Antibody Fv designs against a sponge death domain-containing protein

The starting design is an antibody Fv modelled against a death domain-containing protein from Amphimedon queenslandica. The structures are computed, so every effect on binding is a prediction and not a measurement.

Target sequence: MSTVRRRVFLLGINQLRLVRDVLKESNFIDAKWFDLGVELDLPYPQLKNIEDTYVNNPSRCLRECLSLWLTSANNCTWESLASALERMNQKPAATYGVPFESKLKL

Starting design: VH: EVQLVESGGGVVQPGGSLRLSCVASGFALLFYSMNWVRQAPGKGLEWVAFVSGVEGEKYYAESVRGRFTISRDDSKNTVFLQMDSLRPEDTAIYYCAKERLTDIGGEATFYLDHWGQGTLVTVSS VL: QSALTQPASVSGSPGQSITISCTGTSSNSISYLAVSWYRQHPGEAPKAIIFDNSIRPSGISNRFSGSKFGNTASLTISGLQAEDEADYYCAADDDNNNLLFGGGTKVTVL

Predicted structure:
């Protein structure tokens, strides 16, 4: 018999707009999309393909990165996104924008 | 480092009201579910209320339903517990506690990974 | 009445192992629930020591182990030390969005 658990809110492609809105409200810097994709454990070749396809368009690259995550990763949750963002905050200062850092509250 | 600091406790007469605050630091409150848990003097832990992160869903123990209201202000990284119609049996230390969702065994589960120091509420005549 | 049943106290000598039980009631079975355990030293806030029946959070000694069989969860403390003297609570999230706690067990190191 399986363990009964409180329902986990899973994110899928139908939540793409919501995820984008939350990142915008958190002042996420779109240019950091590649680093986010890495922290979400997305395959490097697919991230590179997004980068090469949408050259100089970080907003579209972020959208495609999130779409890849929401359609291909297991167990997409708000906490897994938060954990990825938190790991990005532990990187050298050149990788994060100031407004997003202030939203995370140190 | 994650920290949770409760405040707003005090002495109040039966029927009175108090508002507790829990200020979070070291994480973005928006993404996490939060709980209030209380402990009457010399007694065990009793869950009081829950609020989820982005969705903002709220749940209450039956003993406080209709009298207590949990809320959050994510821009201030703060959770609140509004306590109305207080009774002597509400006397307790009130803790704020952060949930952690984990998927180590392939199934999602929750536990309370960080707790504040608590704030004392005394309801007496 | 606590939602889950624990013994009021358990004692042991330094170096021994002790086990604390946590049993669901007729209205609050834990057979299908993930159980967590919290330790509380006097005057302090609780701290998680086991979740999902048997998993230790980072930084928790492997002297603490958890298990569940049927409607009873168990916390075992091996190599008992003076700092293990504390109150211990089991907890479970039911499918009605309630967090259930046991009544707590006081561990005494003799």
């Amino acid at each position: 018999m399986s363990t009964v658990r409180r329902r986990v809110f899973l994110l899928g492609i139908n939540q793409l707009r919501l995820v984008r809105d939350v990142l915008k409200e958190s002042n996420f810097i779109d240019a950091k999309w590649f680093d986010l994709g890495v922290e979400l454990d997305l395959p490097y070749p697919q991230l590179k393909n997004i980068e090469d396809t949408y050259v100089n368009n970080p907003s579209r690259c972020l959208r495609e990165c999130l779409s890849l995550w929401l359609t291909s990763a297991n167990n997409c949750t708000w906490e897994s996104l938060a954990s990825a963002l938190e790991r990005m905050n532990q990187k050298p200062a050149a990788t994060y924008g100031v407004p997003f850092e202030s939203k995370l509250k140190l | 480092e994650v920290q949770l600091v409760e405040s707003g406790g005090g002495v109040v007469q039966p029927g009175g009201s108090l508002r507790l605050s829990c200020v979070a630091s070291g994480f973005a409150l928006l993404f996490y579910s939060m709980n209030w848990v209380r402990q009457a003097p010399g007694k065990g832990l009793e869950w009081v209320a829950f609020v989820s992160g982005v969705e903002g869903e709220k749940y209450y123990a039956e003993s406080v339903r209709g009298r207590f209201t949990i809320s959050r202000d994510d821009s201030k990284n703060t959770v609140f517990l509004q306590m109305d119609s207080l009774r002597p049996e509400d006397t307790a230390i009130y803790y704020c506690a952060k949930e952690r969702l984990t998927d180590i065994g392939g199934e999602a589960t929750f536990y309370l990974d960080h707790w504040g120091q608590g704030t004392l509420v005394t309801v007496s005549s | 009445q606590s939602a889950l049943t624990q013994p009021a106290s358990v004692s042991g000598s330094p170096g021994q192992s002790i086990t604390i039980s946590c049993t669901g009631t007729s209205s609050n079975s834990i057979s299908y629930l993930a159980v967590s355990w919290y330790r509380q030293h006097p005057g302090e806030a609780p701290k998680a020591i086991i979740f999902d029946n048997s998993i230790r959070p980072s930084g928790i000694s492997n002297r603490f182990s958890g298990s569940k069989f049927g409607n009873t969860a168990s916390l075992t403390i091996s190599g008992l030390q003076a700092e293990d003297e504390a109150d211990y609570y089991c907890a479970a999230d039911d499918d009605n969005n309630n967090l259930l706690f046991g009544g707590g067990t006081k561990v005494t190191v003799l």

The prefixes H: and L: mark the binder's heavy and light chains, and residues without a prefix belong to the target. Numbering runs sequentially along each chain.

The Fv sits across a helical surface and the target's N-terminal loop. On the helices, H:F31 of CDR-H1 packs against V22, W78, A82 and L85, with H:Y32 beside it on E79 and A82. CDR-H2 reaches R6, F9 and W78, while CDR-H3 touches R5, R6, V8, N75, T77 and E79. The light chain meets the N-terminal loop around V4. Acidic side chains from both chains form salt bridges with R5 and R6.

1. How does the starting design fare with H:Y32V/H:F50Y, in CDR-H1 and CDR-H2? Result: A large loss is predicted. H:Y32 originally packs on E79 and A82 and hydrogen-bonds to E86, while H:F50 lies against R6. Valine lacks tyrosine's reach and hydroxyl, and the new tyrosine adds a polar group that needs room. The variant cannot be placed reliably, and either substitution could be responsible.

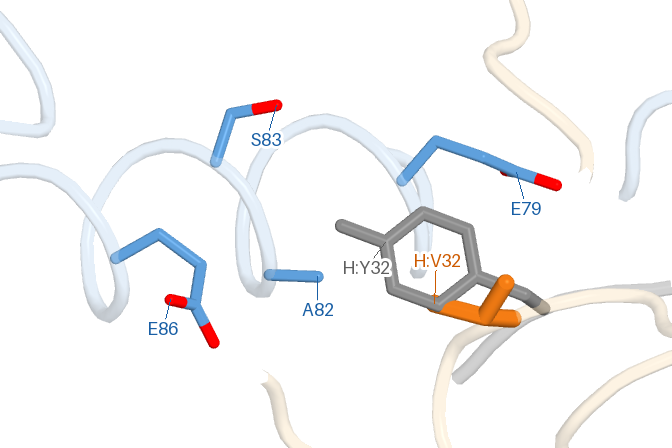
H:Y32V near target E79, A82, S83 and E86, with the old side chain gray, the new one orange and target residues blue. The close-ups each come from a single predicted structure, whose polar contacts are dashed; the text counts only contacts that most of the models share.

2. What does H:E55Y in CDR-H2 do to the starting design? Result: It is predicted to weaken binding. The glutamate packs on F9 and hydrogen-bonds to W78. A rigid aromatic ring may fit this spot less well than a flexible acid, though the tyrosine's own contacts are unknown because its pose is uncertain.

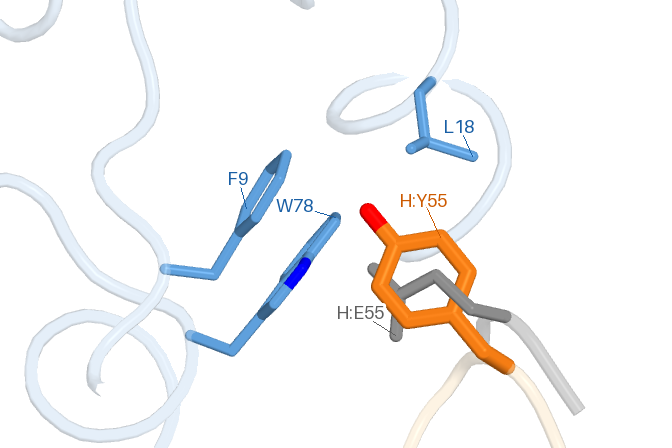
H:E55Y with target F9, L18 and W78.

3. What happens with H:R100Q in CDR-H3? Result: Predicted affinity is lower than for the starting design. The arginine only grazes E79, and the variant has no dependable pose, so contacts do not explain the loss. The positive charge may complement the nearby acid, or the side chain may support the loop's shape.

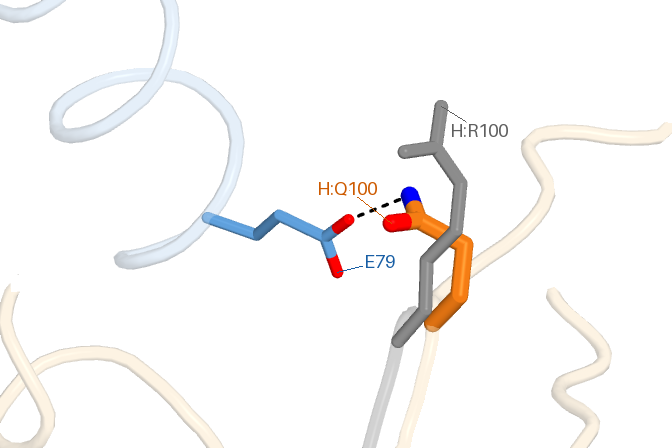
H:R100Q beside target E79.

4. How does the CDR-H1 pair H:F27Y/H:F31T compare with the starting design? Result: This design is expected to be a much weaker binder. H:F27 hardly reaches E86, whereas H:F31 covers the hydrophobic patch of V22, W78, A82 and L85. A small, polar threonine would probably leave much of that patch uncovered. However, the model settles on no clear pose, and H:F27Y may contribute too.

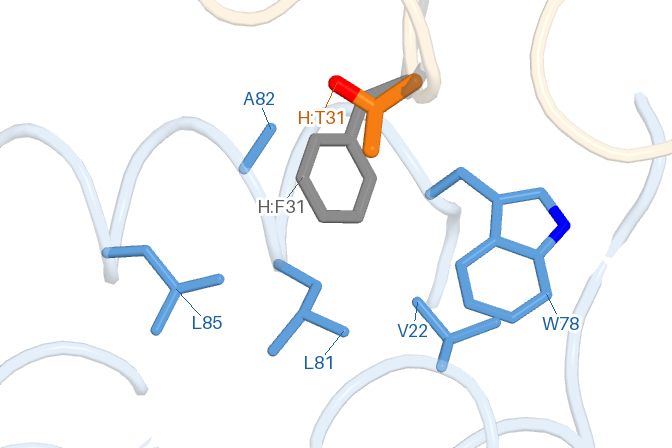
H:F31T, with the variant laid onto the earlier design's pose, near target V22, W78, L81, A82 and L85.

5. What follows from H:E55F/H:E99L, in CDR-H2 and CDR-H3? Result: Predicted affinity is far lower, and the starting design remains the best design so far. Phenylalanine cannot reproduce the hydrogen bond from H:E55 to W78, nor can leucine form the salt bridge from H:E99 to R6. Removing these polar partners plausibly costs binding, but there is no trustworthy pose to confirm it.

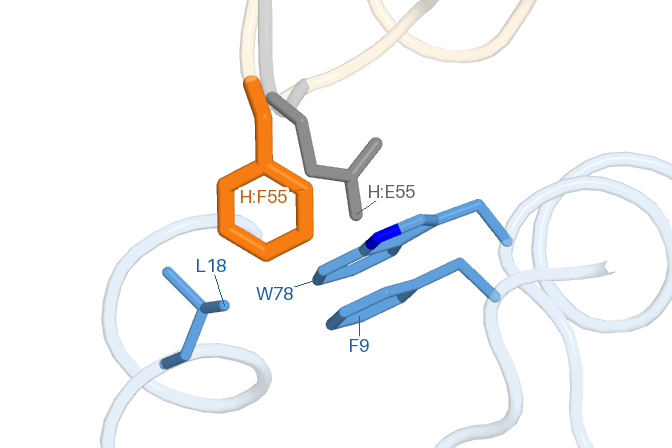
H:E55F, with the variant laid onto the earlier design's pose, near target F9, L18 and W78.

6. What is the effect of L:L33T/L:D95E, in CDR-L1 and CDR-L3? Result: A gain is predicted, and both substitutions carry forward. The original residues both pack on V4. Now L:T33 lightly touches T3, V4 and R6, and L:E95 brushes R6. The pose shifts: H:N35 hydrogen-bonds to R7, and H:F50 moves from R6 to R7 and F9, while H:F31 leaves L85 and H:E55 leaves F9. Since the new side chains touch so little, the benefit may come from this reseating.

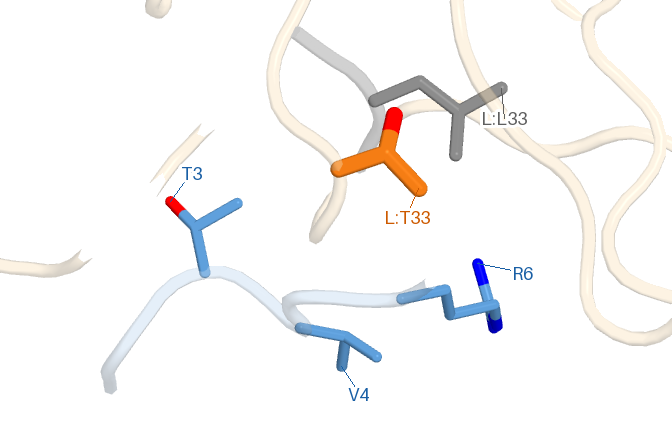
L:L33T with target T3, V4 and R6.

7. How does the best design so far respond to H:E99Q/L:N53L, in CDR-H3 and CDR-L2? Result: Predicted affinity is essentially unchanged, and neither substitution is kept. In this pose H:E99 forms a salt bridge with R7, which glutamine replaces with hydrogen bonds to that residue's side chain and backbone. L:L53 loses the asparagine's faint contact with T3, and H:D103 stops packing on N75. A neutral polar group seems able to stand in for the acid here.

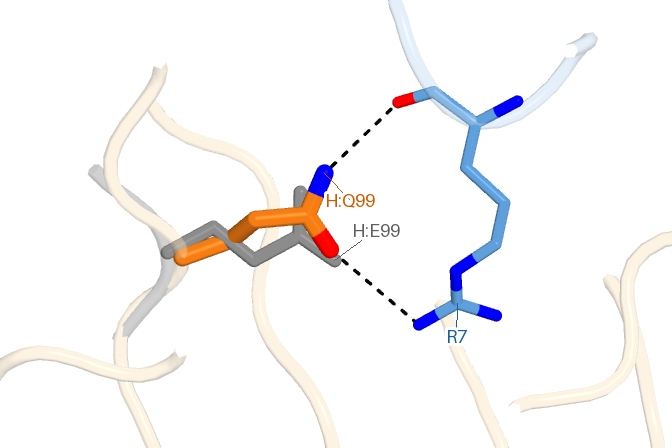
H:E99Q beside target R7, with the old binder laid onto the new pose.

8. What does H:Y32R/H:T109L, in CDR-H1 and CDR-H3, bring? Result: The pair is predicted to weaken binding greatly. H:Y32 packs on E79 and A82, and H:T109 both packs on and hydrogen-bonds to R5. Arginine might seem suited to the nearby acids, but it gives up the aromatic ring, while leucine gives up threonine's hydroxyl. No reliable pose emerges, and the two effects cannot be separated.

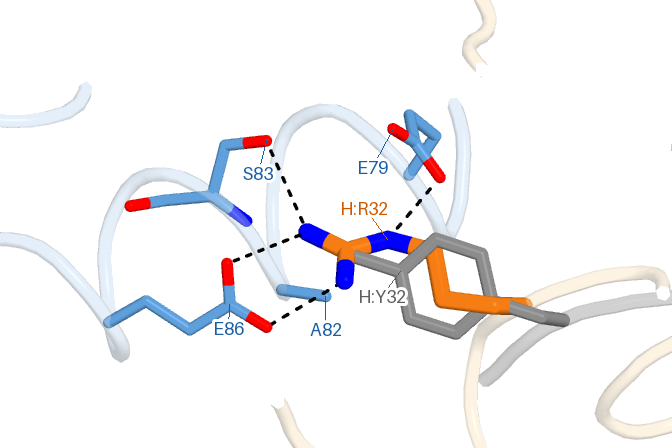
H:Y32R with target E79, A82, S83 and E86.

9. How does H:A108L in CDR-H3 change the best design so far? Result: It gives a large predicted gain and is carried forward. Alanine packs only on N75, whereas leucine also reaches V8. The larger hydrophobic side chain probably fills space between the N-terminal loop and the loop bearing N75. The pose shifts again, restoring the H:Y32 hydrogen bond to E86 and the packing of H:F50 on R6 and H:E55 on F9. In exchange, H:N35 releases R7, and H:F50 leaves R7 and F9.

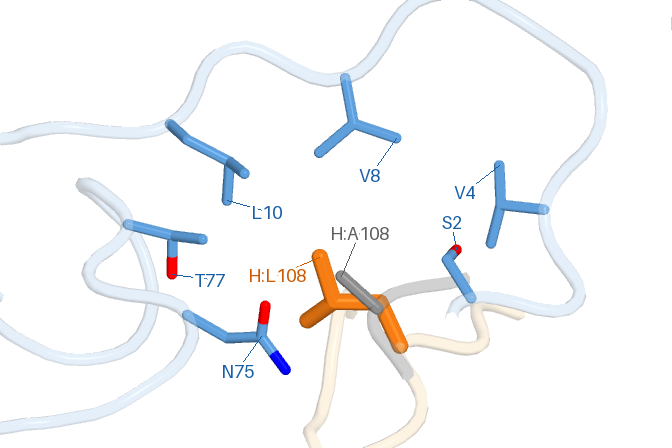
H:A108L among target S2, V4, V8, L10, N75 and T77.

10. Where does H:Y32I/H:Y59T, in CDR-H1 and CDR-H2, leave the design? Result: Predicted affinity is much lower, with no well-defined pose. Isoleucine is hydrophobic but cannot match tyrosine's flat ring against E79 and A82 or its hydrogen bond to E86. H:Y59 only skims R7 and F9 before its replacement. As in designs 1 and 8, losing H:Y32 is a likely cause, though each time another substitution accompanies it.

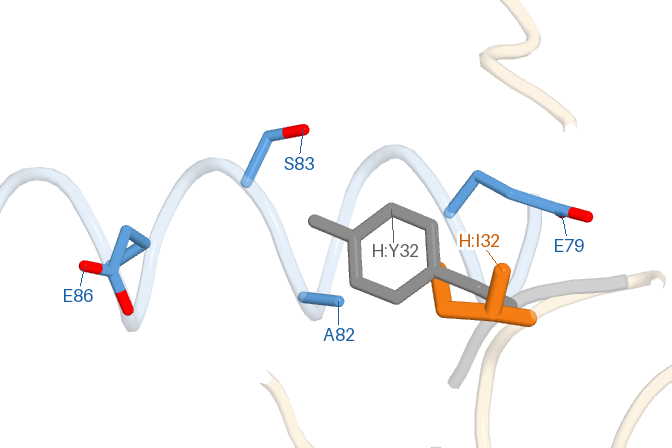
H:Y32I with target E79, A82, S83 and E86.

11. What comes of H:F31Y/H:F110M, in CDR-H1 and CDR-H3? Result: The design is expected to be a weaker binder than design 9. H:Y31 keeps the packing on V22, W78, A82 and L85 and adds a hydrogen bond to S26. H:M110, however, loses the phenylalanine's hold on V4 and R6, and L:D93 loses its hydrogen bond to the R6 backbone. New packing of H:Y59 on R7 and H:E107 on S2 evidently does not compensate. The contacts point toward the methionine as the cost, although neither substitution is tested alone.

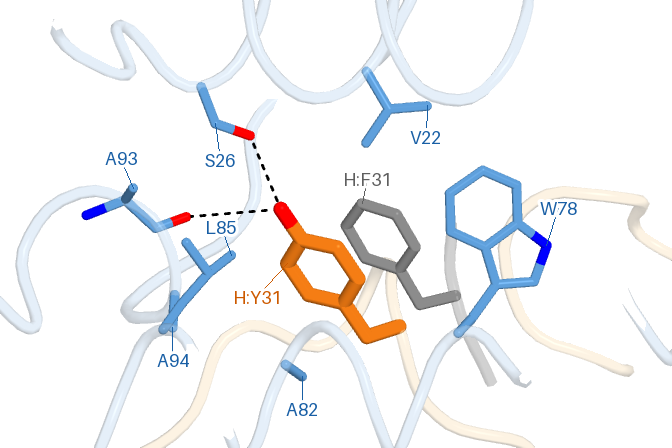
H:F31Y with target V22, S26, W78, A82 and L85.

12. How does the CDR-H2 pair H:F50L/H:E55T perform? Result: The prediction is a large loss. Leucine scarcely touches R6, where phenylalanine packs, and threonine keeps neither the F9 contact nor the W78 hydrogen bond. H:S52 also loses F9, and H:V54 loses L18 and V22, while L:Y32 picks up M1. The smaller side chains appear to loosen CDR-H2 as a whole.

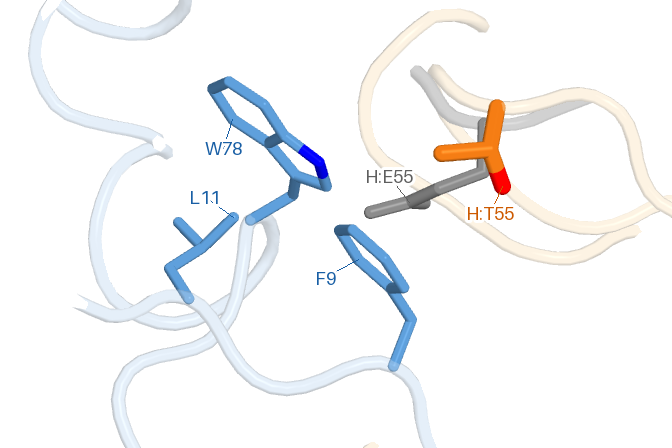
H:E55T with target F9, L11 and W78.

13. What results from H:G53P/L:Y32D, in CDR-H2 and CDR-L1? Result: The pair is predicted to strengthen binding relative to design 9, and both are kept. Proline packs on W78, where glycine has no lasting contact, and may also stiffen the loop. L:D32 hydrogen-bonds to T3 through its backbone, replacing the tyrosine's glancing contacts with T3 and R5. H:F50 and H:Y59 now pack on F9, and H:E55 moves from F9 to L18. The hydrogen bonds from H:Y32 to E86 and from H:E55 to W78 disappear, so neither seems essential.

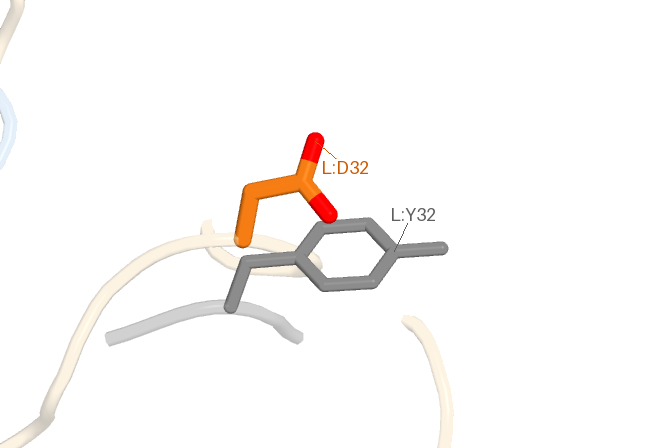
L:Y32D, with no target residue close enough to be drawn.

14. What does H:S52Y/H:D103S, in CDR-H2 and CDR-H3, do to the best design so far? Result: Predicted affinity is lower, so both are dropped. The tyrosine extends the serine's packing on F9 to R7, but H:S103 only brushes N75, losing the aspartate's hydrogen bond. The pose shifts toward R7, which gains contacts with H:N35, H:F50 and H:E99. Meanwhile H:F50 leaves R6 and F9, and H:E57 leaves F9. Either the added bulk or the lost hydrogen bond could account for the result.

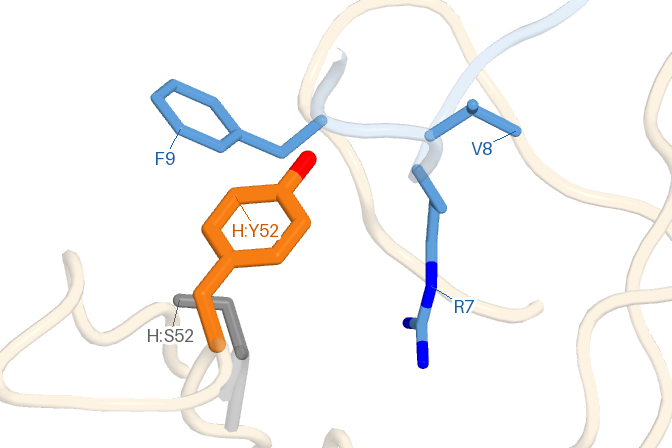
H:S52Y with target R7, V8 and F9.

The best design overall is design 13, which carries H:G53P/H:A108L/L:Y32D/L:L33T/L:D95E. Its interface is modelled with confidence, and it is expected to be a much stronger binder than the starting design.

Final design: VH: EVQLVESGGGVVQPGGSLRLSCVASGFALLFYSMNWVRQAPGKGLEWVAFVSPVEGEKYYAESVRGRFTISRDDSKNTVFLQMDSLRPEDTAIYYCAKERLTDIGGELTFYLDHWGQGTLVTVSS VL: QSALTQPASVSGSPGQSITISCTGTSSNSISDTAVSWYRQHPGEAPKAIIFDNSIRPSGISNRFSGSKFGNTASLTISGLQAEDEADYYCAADDENNNLLFGGGTKVTVL

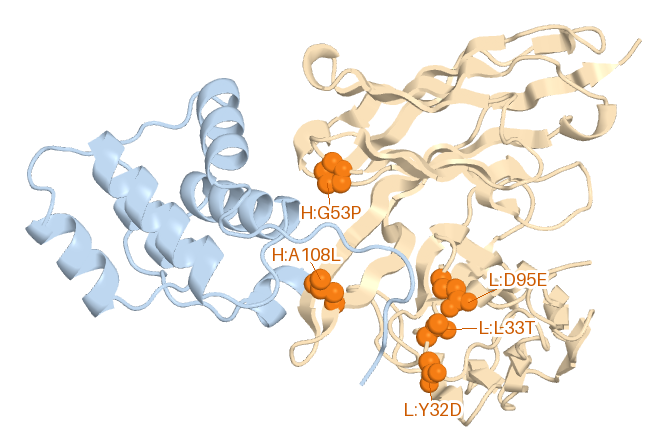
The whole final complex, with the target pale blue, the binder pale orange and the side chains that differ from the start as orange spheres.

On the target's helices, the predictions favor aromatic side chains at H:31, over V22, W78 and A82, and at H:32, against E79 and A82. Compact nonpolar residues, H:P53 and H:V54, complete the cover on W78. The clearest single lesson is leucine at H:108, whose hydrophobic bulk lies against V8, L10, N75 and T77 in the final model.

Along the N-terminal loop, the predictions favor rings backed by polar partners. H:F50 packs on R6 and F9, H:F110 packs on V4 and R6, and salt bridges join H:E99 to R6 and L:E95 to R5. Glutamine at H:99 appears tolerable in the pose where it faces R7. The light chain also holds the loop's backbone through hydrogen bonds from L:A34, L:D93 and L:D94, while H:D103 hydrogen-bonds to N75 nearby.

The predictions argue against trading H:F31, H:Y32, H:F50 or H:F110 for non-aromatic residues, and against enlarging H:S52 while shortening H:D103, although all of this evidence comes from paired substitutions. They also favor keeping H:E55 and H:R100, since a single substitution at either position lowers predicted affinity.